# Nanobody substitutions against a HigA family antidote protein

The surface covered by the starting nanobody is largely helical, with a hydrophobic patch bordered by charged side chains, many of them acidic. It belongs to a HigA family addiction module antidote protein from Bacteroidota. Every statement about binding here derives from a prediction of the interface, so structures and outcomes alike are computed rather than measured.

Target sequence: MSKAKKTADEMIPGDLIHPGEILADELAARKMTQQALADEMQMSKSEISLLVNGHRNITPVLAVGLENVLGIDAEFWMNLQIRHDIDKVRKKMQNAIDKANISTDRKQKLKRLTA

Starting nanobody: EVQLVESGGGLVQAGDSLRLSCTASGRTRRLYQMAWFRQAPGKEREFVSVINTIFRRTDYADSVRGRFSISADSAKNTVYLQMNSLKPEDTAVYYCAVITNLRAPLGYNEEEYAHWGQGTQVTVSS

A model of the two together, with the target as the first chain:
């Protein structure tokens, strides 16, 4: 398999999945507007927009609110946020390794240690 | 309504490979969690493999671990099952299934899956 691949197919592209993307998908599936969600959560549409666009993290308070309105476990939202935060750090570390002026062999060793 | 269509089944010799595809159509969201199950003649349907694309997790039944590989192409709403080193005991109708509710835990039980394909026959001769 080529570098860093974990499956029989190509690795899923390295783009981070932001929690806001998943929330946007769910609202679309329910045909629910951001304004409607804002009303149910007693928040402004601007606050919901920041969440959906990925400019605001899902906190435990927000996760409980989403559970109450959407029926999706708060733990799901918190796991999604944690996964995003960790992946963001790992991507930053891998990018730094890729830019280092060292051999390809050493880059691959470092990627295994920091994965 | 989600519709799932499996393809890629057939008759092969022991040791051969096959790749199954399952395409979702209708009002589908991004693929979240999809699984393959199989049913051999006279047996109950059993779990084969599962993928959760949100958390990038996969798992396999012990009987296929190391031989089968599950993957997904979200742009095509398609899940694949690569089956290598096929054995006669892999002979079955293979079904894909999807969970449309957002959840983190992997689903191993058929009761957790709301939508099912029609199945595709895989026959492995010795």
């Amino acid at each position: 398999m080529s570098k860093a691949k974990k499956t029989a197919d190509e690795m899923i592209p390295g783009d981070l999945i932001h929690p806001g993307e998943i929330l946007a998908d769910e609202l679309a599936a329910r045909k629910m507007t951001q304004q409607a969600l804002a009303d149910e959560m007693q928040m402004s549409k601007s606050e919901i927009s920041l969440l959906v666009n990925g400019h605001r993290n899902i906190t435990p308070v927000l996760a409980v609110g989403l559970e109450n309105v959407l029926g999706i476990d708060a733990e799901f939202w918190m796991n999604l946020q944690i996964r995003h935060d960790i992946d963001k750090v790992r991507k930053k570390m891998q990018n730094a390794i890729d830019k280092a002026n060292i051999s390809t062999d050493r880059k691959q060793k470092l990627k295994r240690l920091t994965a | 309504e989600v519709q799932l269509v499996e393809s890629g089944g057939g008759l092969v010799q022991a040791g051969d490979s096959l790749r199954l595809s399952c395409t979702a159509s209708g009002r589908t969201r991004r693929l979240y969690q999809m699984a393959w199950f199989r049913q051999a003649p006279g047996k109950e349907r059993e779990f084969v493999s599962v993928i959760n694309t949100i958390f990038r997790r996969t798992d396999y039944a012990d009987s296929v671990r190391g031989r089968f590989s599950i993957s997904a192409d979200s742009a095509k709403n398609t899940v694949y099952l690569q089956m290598n080193s096929l054995k006669p005991e892999d002979t079955a109708v293979y079904y894909c299934a999807v969970i449309t509710n957002l959840r983190a835990p992997l689903g191993y039980n058929e009761e957790e899956y709301a939508h099912w394909g029609q199945g595709t026959q895989v026959t492995v001769s010795s």

Residues are numbered sequentially along each chain, without an antibody numbering scheme. CDR1, CDR2 and CDR3 are the binder's variable loops.

## 1. Positions 55 and 99

The binder's substitutions are Phe55 to Leu in CDR2 and Ile99 to Ser in CDR3. Phe55 rests against target Phe76, Asn79 and Leu80, and its backbone hydrogen-bonds to target Arg83. Ile99 has no consistent target contact.

Predicted affinity decreases, so the starting sequence remains the working design. The variant cannot be placed reliably on the target, and the effects of the two substitutions cannot be separated.

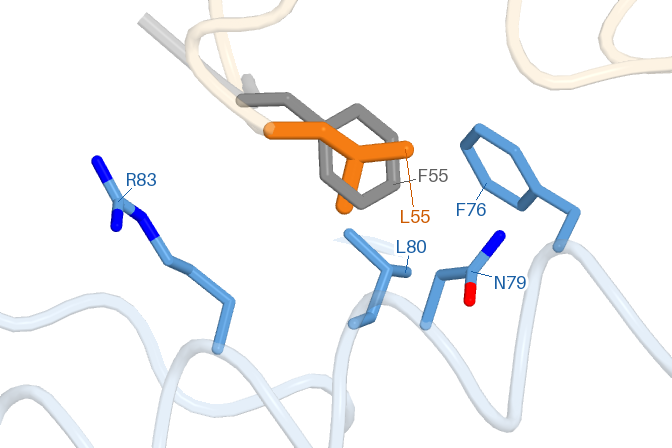
Binder Phe55 to Leu beside target Phe76, Asn79, Leu80 and Arg83, with the old side chain gray, the new one orange and target residues blue. Dashes in these pictures mark polar contacts in a single prediction; some don't hold up in repeat predictions, and the text doesn't count them.

## 2. Positions 55 and 102

Binder Phe55 to Leu is now paired with Leu102 to Pro in CDR3. Both original residues touch target Phe76, and Leu102 also meets target Ile22, Glu26 and Ile72.

The variant ranks lower and is set aside. Its binding geometry is uncertain. Trimming both hydrophobic side chains may loosen the fit in this sequence, although neither change can be blamed alone.

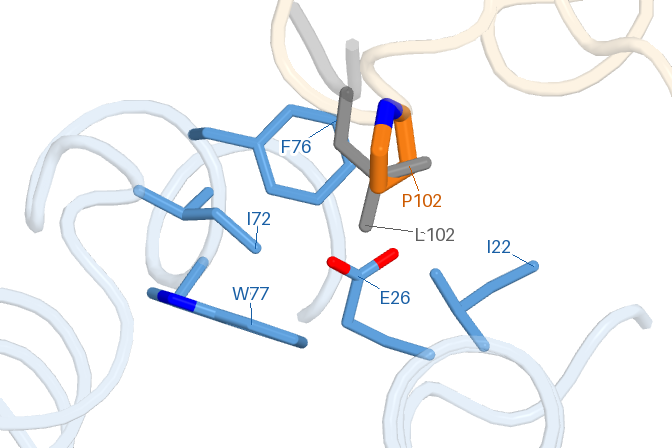
Binder Leu102 to Pro, overlaid on the earlier pose near target Ile22, Glu26, Ile72 and Phe76.

## 3. Positions 30, 54 and 55

This step changes binder Arg30 to Tyr in CDR1, with Ile54 to Phe and Phe55 to Asp in CDR2. Arg30 forms a salt bridge with target Glu21, Ile54 touches target Ile22 and Phe76, and Phe55 covers the adjoining patch.

The modelled interaction gets much weaker, and nothing is kept. No dependable pose emerges. Plausible costs include removing the salt bridge and bringing a carboxylate, which prefers water, against hydrophobic side chains.

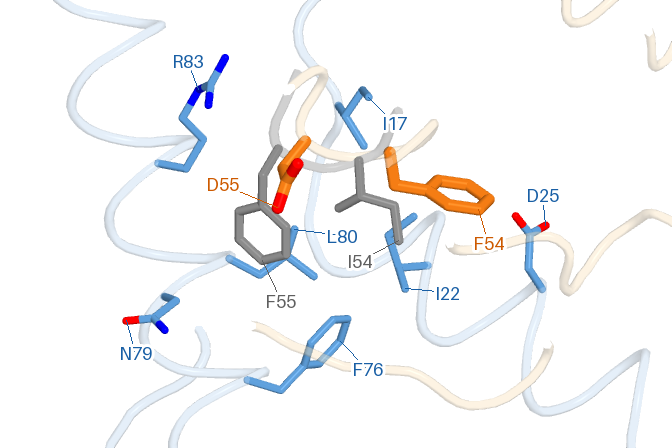
Binder Phe55 to Asp and Ile54 to Phe, overlaid on the earlier pose near target Ile22, Phe76 and Leu80.

## 4. Positions 55, 56 and 102

The binder receives Phe55 to Tyr, Arg56 to Pro and Leu102 to Ile. Phe55 and Leu102 both meet target Phe76. Arg56, in CDR2, pairs with target Asp87 and lies against target Arg83 despite their shared charge.

Predicted affinity decreases sharply, leaving the working design unchanged. The new contacts cannot be assigned. Proline cannot make a salt bridge and restricts the backbone, which may disturb CDR2, but the other substitutions could also contribute.

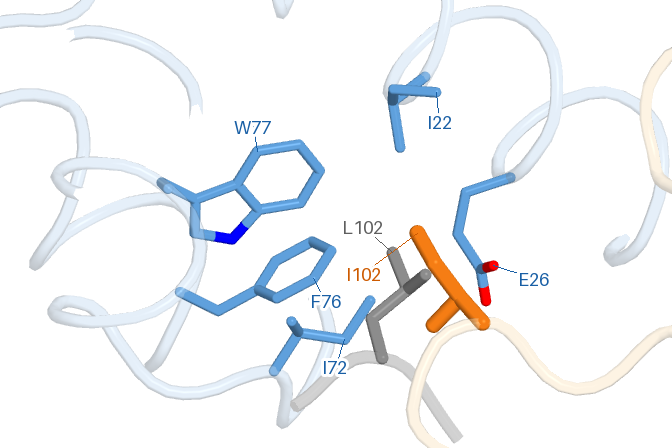
Binder Leu102 to Ile near target Ile22, Glu26, Ile72 and Phe76.

## 5. Positions 29, 30 and 55

Binder Arg29 to Asn and Arg30 to Lys, both in CDR1, accompany Phe55 to Leu. Arg29 forms a salt bridge with target Glu26 and touches target Ala29. Binder Arg30 pairs with target Glu21, while Phe55 sits on the hydrophobic patch.

This combination ranks lower and is dropped. Its placement is unresolved. Lysine retains a positive charge but asparagine does not, so attraction to the acidic border may be reduced.

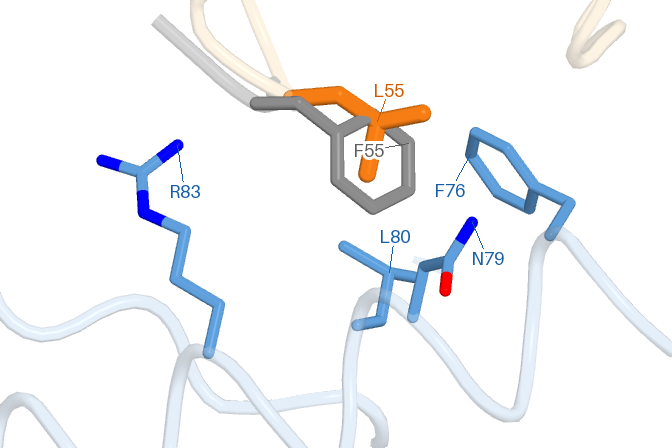
Binder Phe55 to Leu near target Phe76, Asn79, Leu80 and Arg83.

## 6. Positions 53 and 102

The substitutions are binder Thr53 to Val in CDR2 and Leu102 to Pro. Thr53 makes no lasting target contact, whereas Leu102 lies against target Ile22, Glu26, Ile72 and Phe76.

Predicted affinity increases, and both substitutions enter the working design. Pro102 keeps these partners except Ile22, while Val53 has no consistent partner. Binder Arg30 exchanges its salt bridge with target Glu21 for packing against target Ile22. Binder Tyr32 loses a hydrogen bond to target Asp25 and meets target Phe76. This added packing may outweigh the lost polar contacts and a new approach of binder Arg29 to the like-charged target Arg30. Since step 2 also contains Pro102, the accompanying substitution evidently matters.

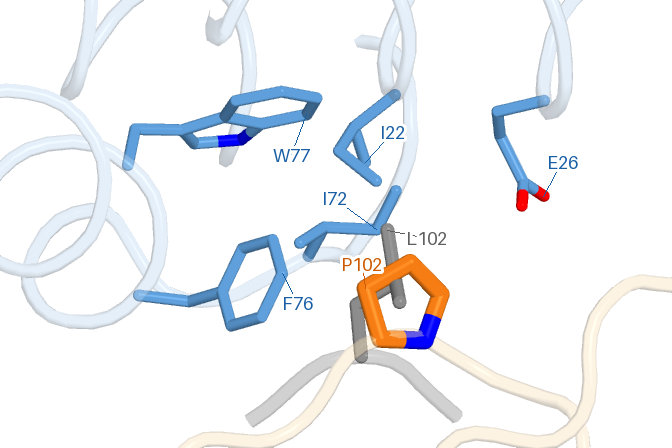
Binder Leu102 to Pro near target Ile22, Glu26, Ile72 and Phe76.

## 7. Positions 55, 100 and 101

Binder Phe55 to Leu is combined with Thr100 to Gln and Asn101 to Val in CDR3. Phe55 still contacts target Phe76, Asn79, Leu80 and Arg83. Neither CDR3 residue regularly touches the target.

The modelled interaction gets stronger, and all three are carried forward. Leu55 preserves the packing without the backbone hydrogen bond to Arg83, while Gln100 and Val101 acquire no stable contacts. Binder Tyr32 gains a hydrogen bond to target Glu26, and binder Arg56 recovers its starting contacts with target Arg83 and Asp87. Given steps 1, 2 and 5, the value of Leu55 probably depends on the surrounding loops.

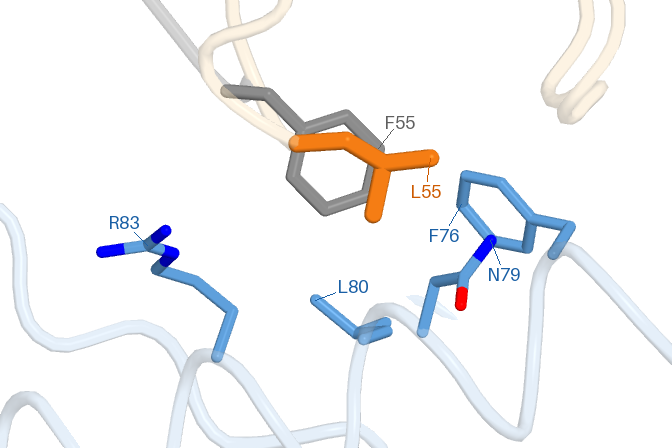
Binder Phe55 to Leu beside target Phe76, Asn79, Leu80 and Arg83.

## 8. Positions 55 and 57

Within the binder's CDR2, this step changes Leu55 to Asp and Arg57 to Tyr. Leu55 covers target Phe76, Asn79 and Leu80, while Arg57 only grazes Asn79.

The variant ranks lower and is not retained. In a shifted pose, both new residues touch target Asn79, but position 55 loses Phe76 and Leu80. Binder Ile54 reaches target Leu80, and binder Arg56 loses its salt bridge with target Asp87. As in step 3, aspartate seems poorly suited to this nonpolar patch.

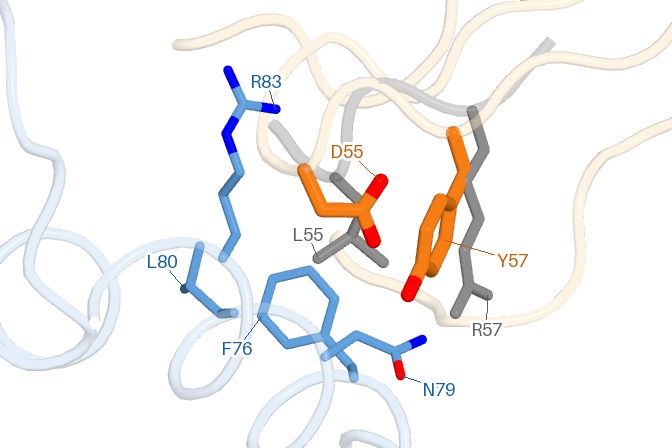
Binder Leu55 to Asp and Arg57 to Tyr near target Phe76, Asn79 and Leu80.

## 9. Positions 34 and 52

The binder takes Met34 to Val in CDR1 and Asn52 to Asp in CDR2. Neither original residue has a persistent target contact.

Predicted affinity increases, and the pair joins the working design. The new residues also lack such contacts, but the pose shifts. Binder Leu31 now nestles against Met11 and Ile12 in a target loop and forms a backbone-to-backbone hydrogen bond with Met11. Binder Tyr32 loses its hydrogen bond to target Glu26. The benefit is probably indirect, perhaps from repositioning CDR1 against additional surface.

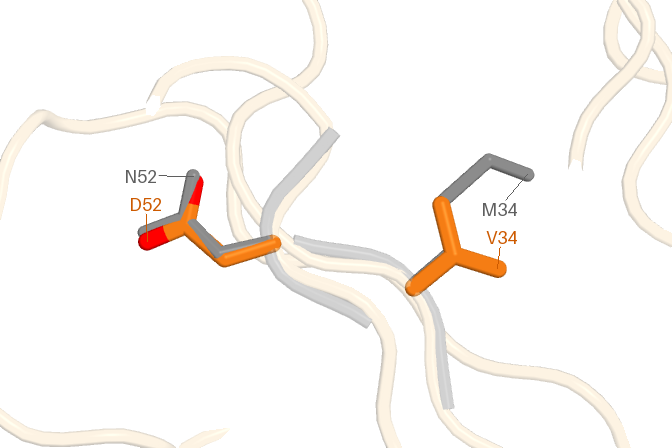
Binder Met34 to Val and Asn52 to Asp, with the old binder overlaid on the new pose and no target residue close enough to draw.

## 10. Positions 30, 31 and 32

The binder's CDR1 receives Arg30 to Tyr, Leu31 to Gly and Tyr32 to Arg. Arg30 currently touches target Ile22 and pairs with target Asp25. Leu31 holds target Met11 and Ile12, and Tyr32 lies against target Ile22 and Phe76.

The modelled interaction gets weaker, so the working design stands. The pose moves, leaving Tyr30 and Gly31 without regular partners and separating binder Ile54 from target Pro13. Arg32 forms a salt bridge with target Glu26, which apparently cannot compensate for the lost contacts.

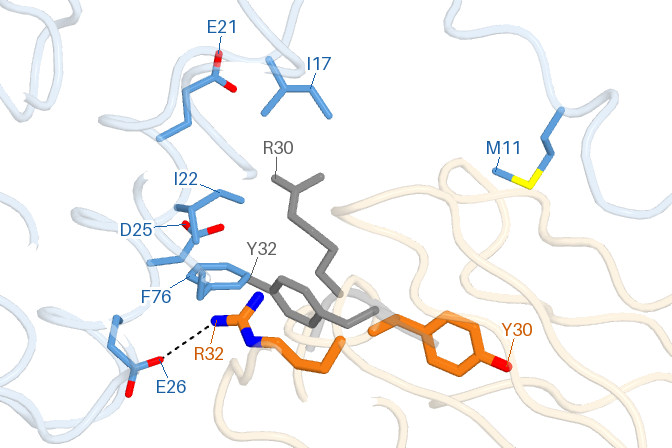
Binder Arg30 to Tyr and Tyr32 to Arg near target Ile22, Asp25, Glu26 and Phe76.

## 11. Positions 30, 31 and 103

Binder Arg30 to Phe and Leu31 to Arg come with Arg103 to Gly in CDR3. Arg30 engages target Ile22 and Asp25, Leu31 meets target Met11 and Ile12, and Arg103 lightly brushes target Asp73 and Phe76.

Ranking far lower, the variant is discarded. It has no reliable docking position. Losing the Asp25 salt bridge and placing a charge beside nonpolar loop residues are possible causes, and glycine may also loosen CDR3.

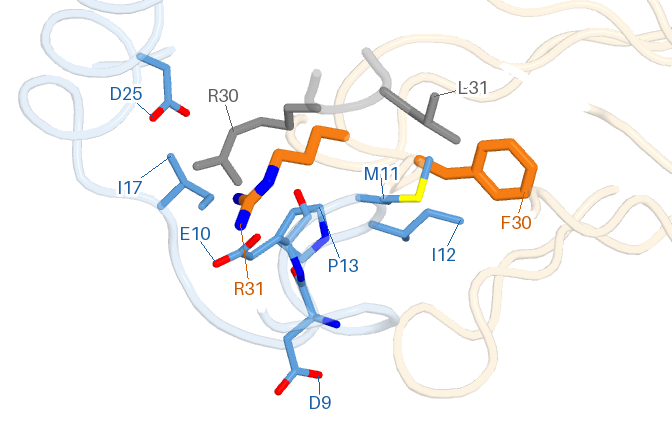
Binder Leu31 to Arg and Arg30 to Phe, overlaid on the earlier pose near target Met11, Ile12 and Asp25.

## 12. Positions 53, 102 and 103

This step changes binder Val53 to Trp, Pro102 to Arg and Arg103 to Tyr. Val53 now touches target Ile12, Pro102 rests on target Glu26, Ile72 and Phe76, and Arg103 skims target Asp73 and Phe76.

A large decrease in predicted affinity follows, and none is kept. The binder adopts a different pose in which Trp53 has no stable partner and Tyr103 meets target Phe76. Arg102 pairs with target Glu26 and touches target Ala29, but approaches the positive target Arg30. Compact nonpolar residues at 53 and 102 probably fit the earlier pose more easily.

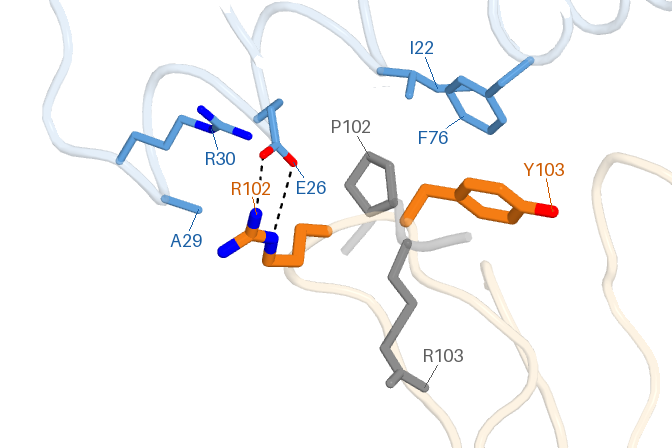
Binder Pro102 to Arg and Arg103 to Tyr near target Glu26, Arg30 and Phe76, with the old binder overlaid on the new pose.

## 13. Positions 34, 55 and 100

Binder Val34 to Met and Leu55 to Phe restore starting residues, alongside Gln100 to Arg. Only Leu55 consistently touches the target, at Phe76, Asn79 and Leu80.

The modelled interaction gets weaker, and the working design is unchanged. Phe55 keeps the same partners, while Met34 and Arg100 gain none. As the pose shifts, binder Leu31 releases target Met11 and Ile12. Binder Arg30 gains a salt bridge with target Glu21, but binder Arg29 nears target Arg30. The loss of contacts gained in step 9 suggests a positioning role for Val34, without isolating it.

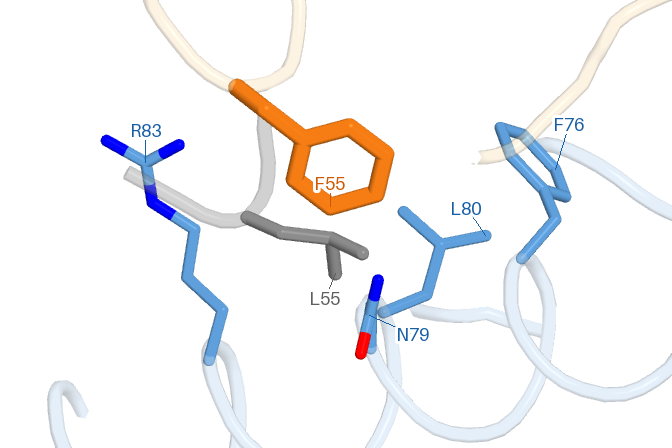
Binder Leu55 to Phe near target Phe76, Asn79, Leu80 and Arg83.

## 14. Positions 26, 31 and 55

The binder's substitutions are Gly26 to Thr and Leu31 to Ser in CDR1, plus Leu55 to Phe. Gly26 grazes target Met11, Leu31 holds target Met11 and Ile12, and Leu55 covers target Phe76, Asn79 and Leu80.

Predicted affinity decreases, and the variant is dropped. Phe55 preserves the packing, and Thr26 has no regular contact. Ser31 touches Met11 but loses Ile12 and the backbone hydrogen bond. Binder Ile54 and Ala104 lose packing with target Pro13 and Asp73, respectively, although binder Tyr32 regains its hydrogen bond to target Glu26. Small, polar serine probably holds the target loop less well than leucine.

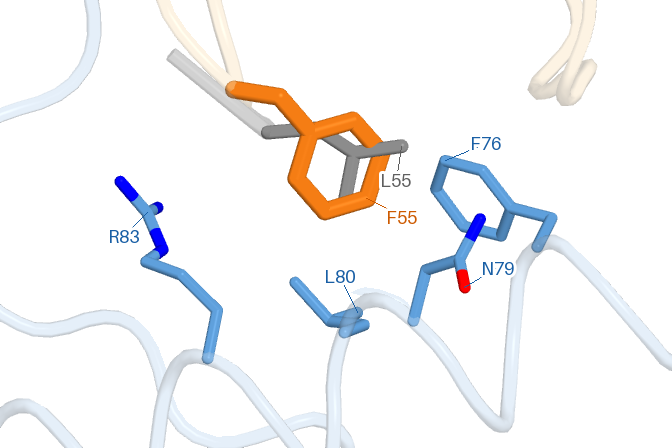
Binder Leu55 to Phe beside target Phe76, Asn79, Leu80 and Arg83.

## 15. Positions 32 and 55

Binder Tyr32 to Val is paired with Leu55 to Tyr. Tyr32 contacts target Ile22 and Phe76, and Leu55 contacts target Phe76, Asn79 and Leu80.

The modelled interaction gets much weaker, and neither is adopted. Val32 has no lasting contact, and Tyr55 retains only Asn79 and Leu80. The shifted pose brings binder Ile54 onto target Phe76 and Leu80 but detaches binder Leu31 from the target loop. Disturbed packing around Phe76 may therefore spread across the interface.

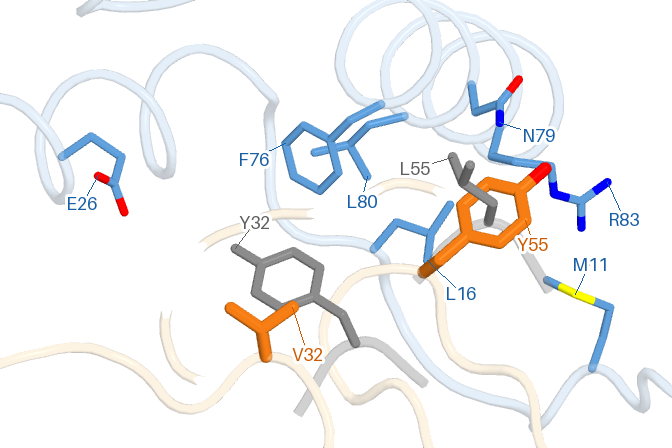
Binder Leu55 to Tyr and Tyr32 to Val near target Glu26, Phe76, Asn79 and Leu80.

## The resulting design and the target's preferences

The best design overall comes from step 9. It carries Met34 to Val, Asn52 to Asp, Thr53 to Val, Phe55 to Leu, Thr100 to Gln, Asn101 to Val and Leu102 to Pro. It ranks far higher than the start, with moderate confidence in its predicted interface.

Final nanobody: EVQLVESGGGLVQAGDSLRLSCTASGRTRRLYQVAWFRQAPGKEREFVSVIDVILRRTDYADSVRGRFSISADSAKNTVYLQMNSLKPEDTAVYYCAVIQVPRAPLGYNEEEYAHWGQGTQVTVSS

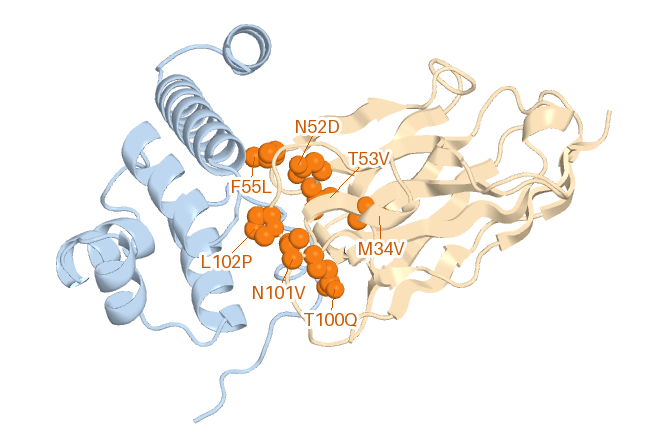
The final complex, with the target pale blue, the binder pale orange and side chains that differ from the start as orange spheres.

The predictions favor hydrophobic coverage of target Ile22, Ile72, Phe76 and Leu80, supplied by aromatic Tyr32, aliphatic Ile54 and Leu55, and compact Pro102 on the binder. Nearby, binder Ala104 meets target Asp73, Glu75 and Phe76. At the acidic border they favor positive side chains, with binder Arg29 and Arg30 pairing with target Glu26 and Asp25.

They also favor engaging the target's N-terminal loop. Nonpolar binder Leu31 holds target Met11 and Ile12, and binder Val53 also meets Ile12. Binder Arg56 hydrogen-bonds to the backbone of target Gly14 and Asp15, while binder Arg27 and framework residues Ser74 and Asn77 add packing. Binder Val34 and Asp52 may support this arrangement indirectly.

Lower-ranking variants argue against aspartate at binder position 55, small or charged residues at 31, replacing Arg30 or Tyr32, and bulky residues at 53 and 102. Because every step combines substitutions, these preferences are inferences that may depend on the rest of the sequence.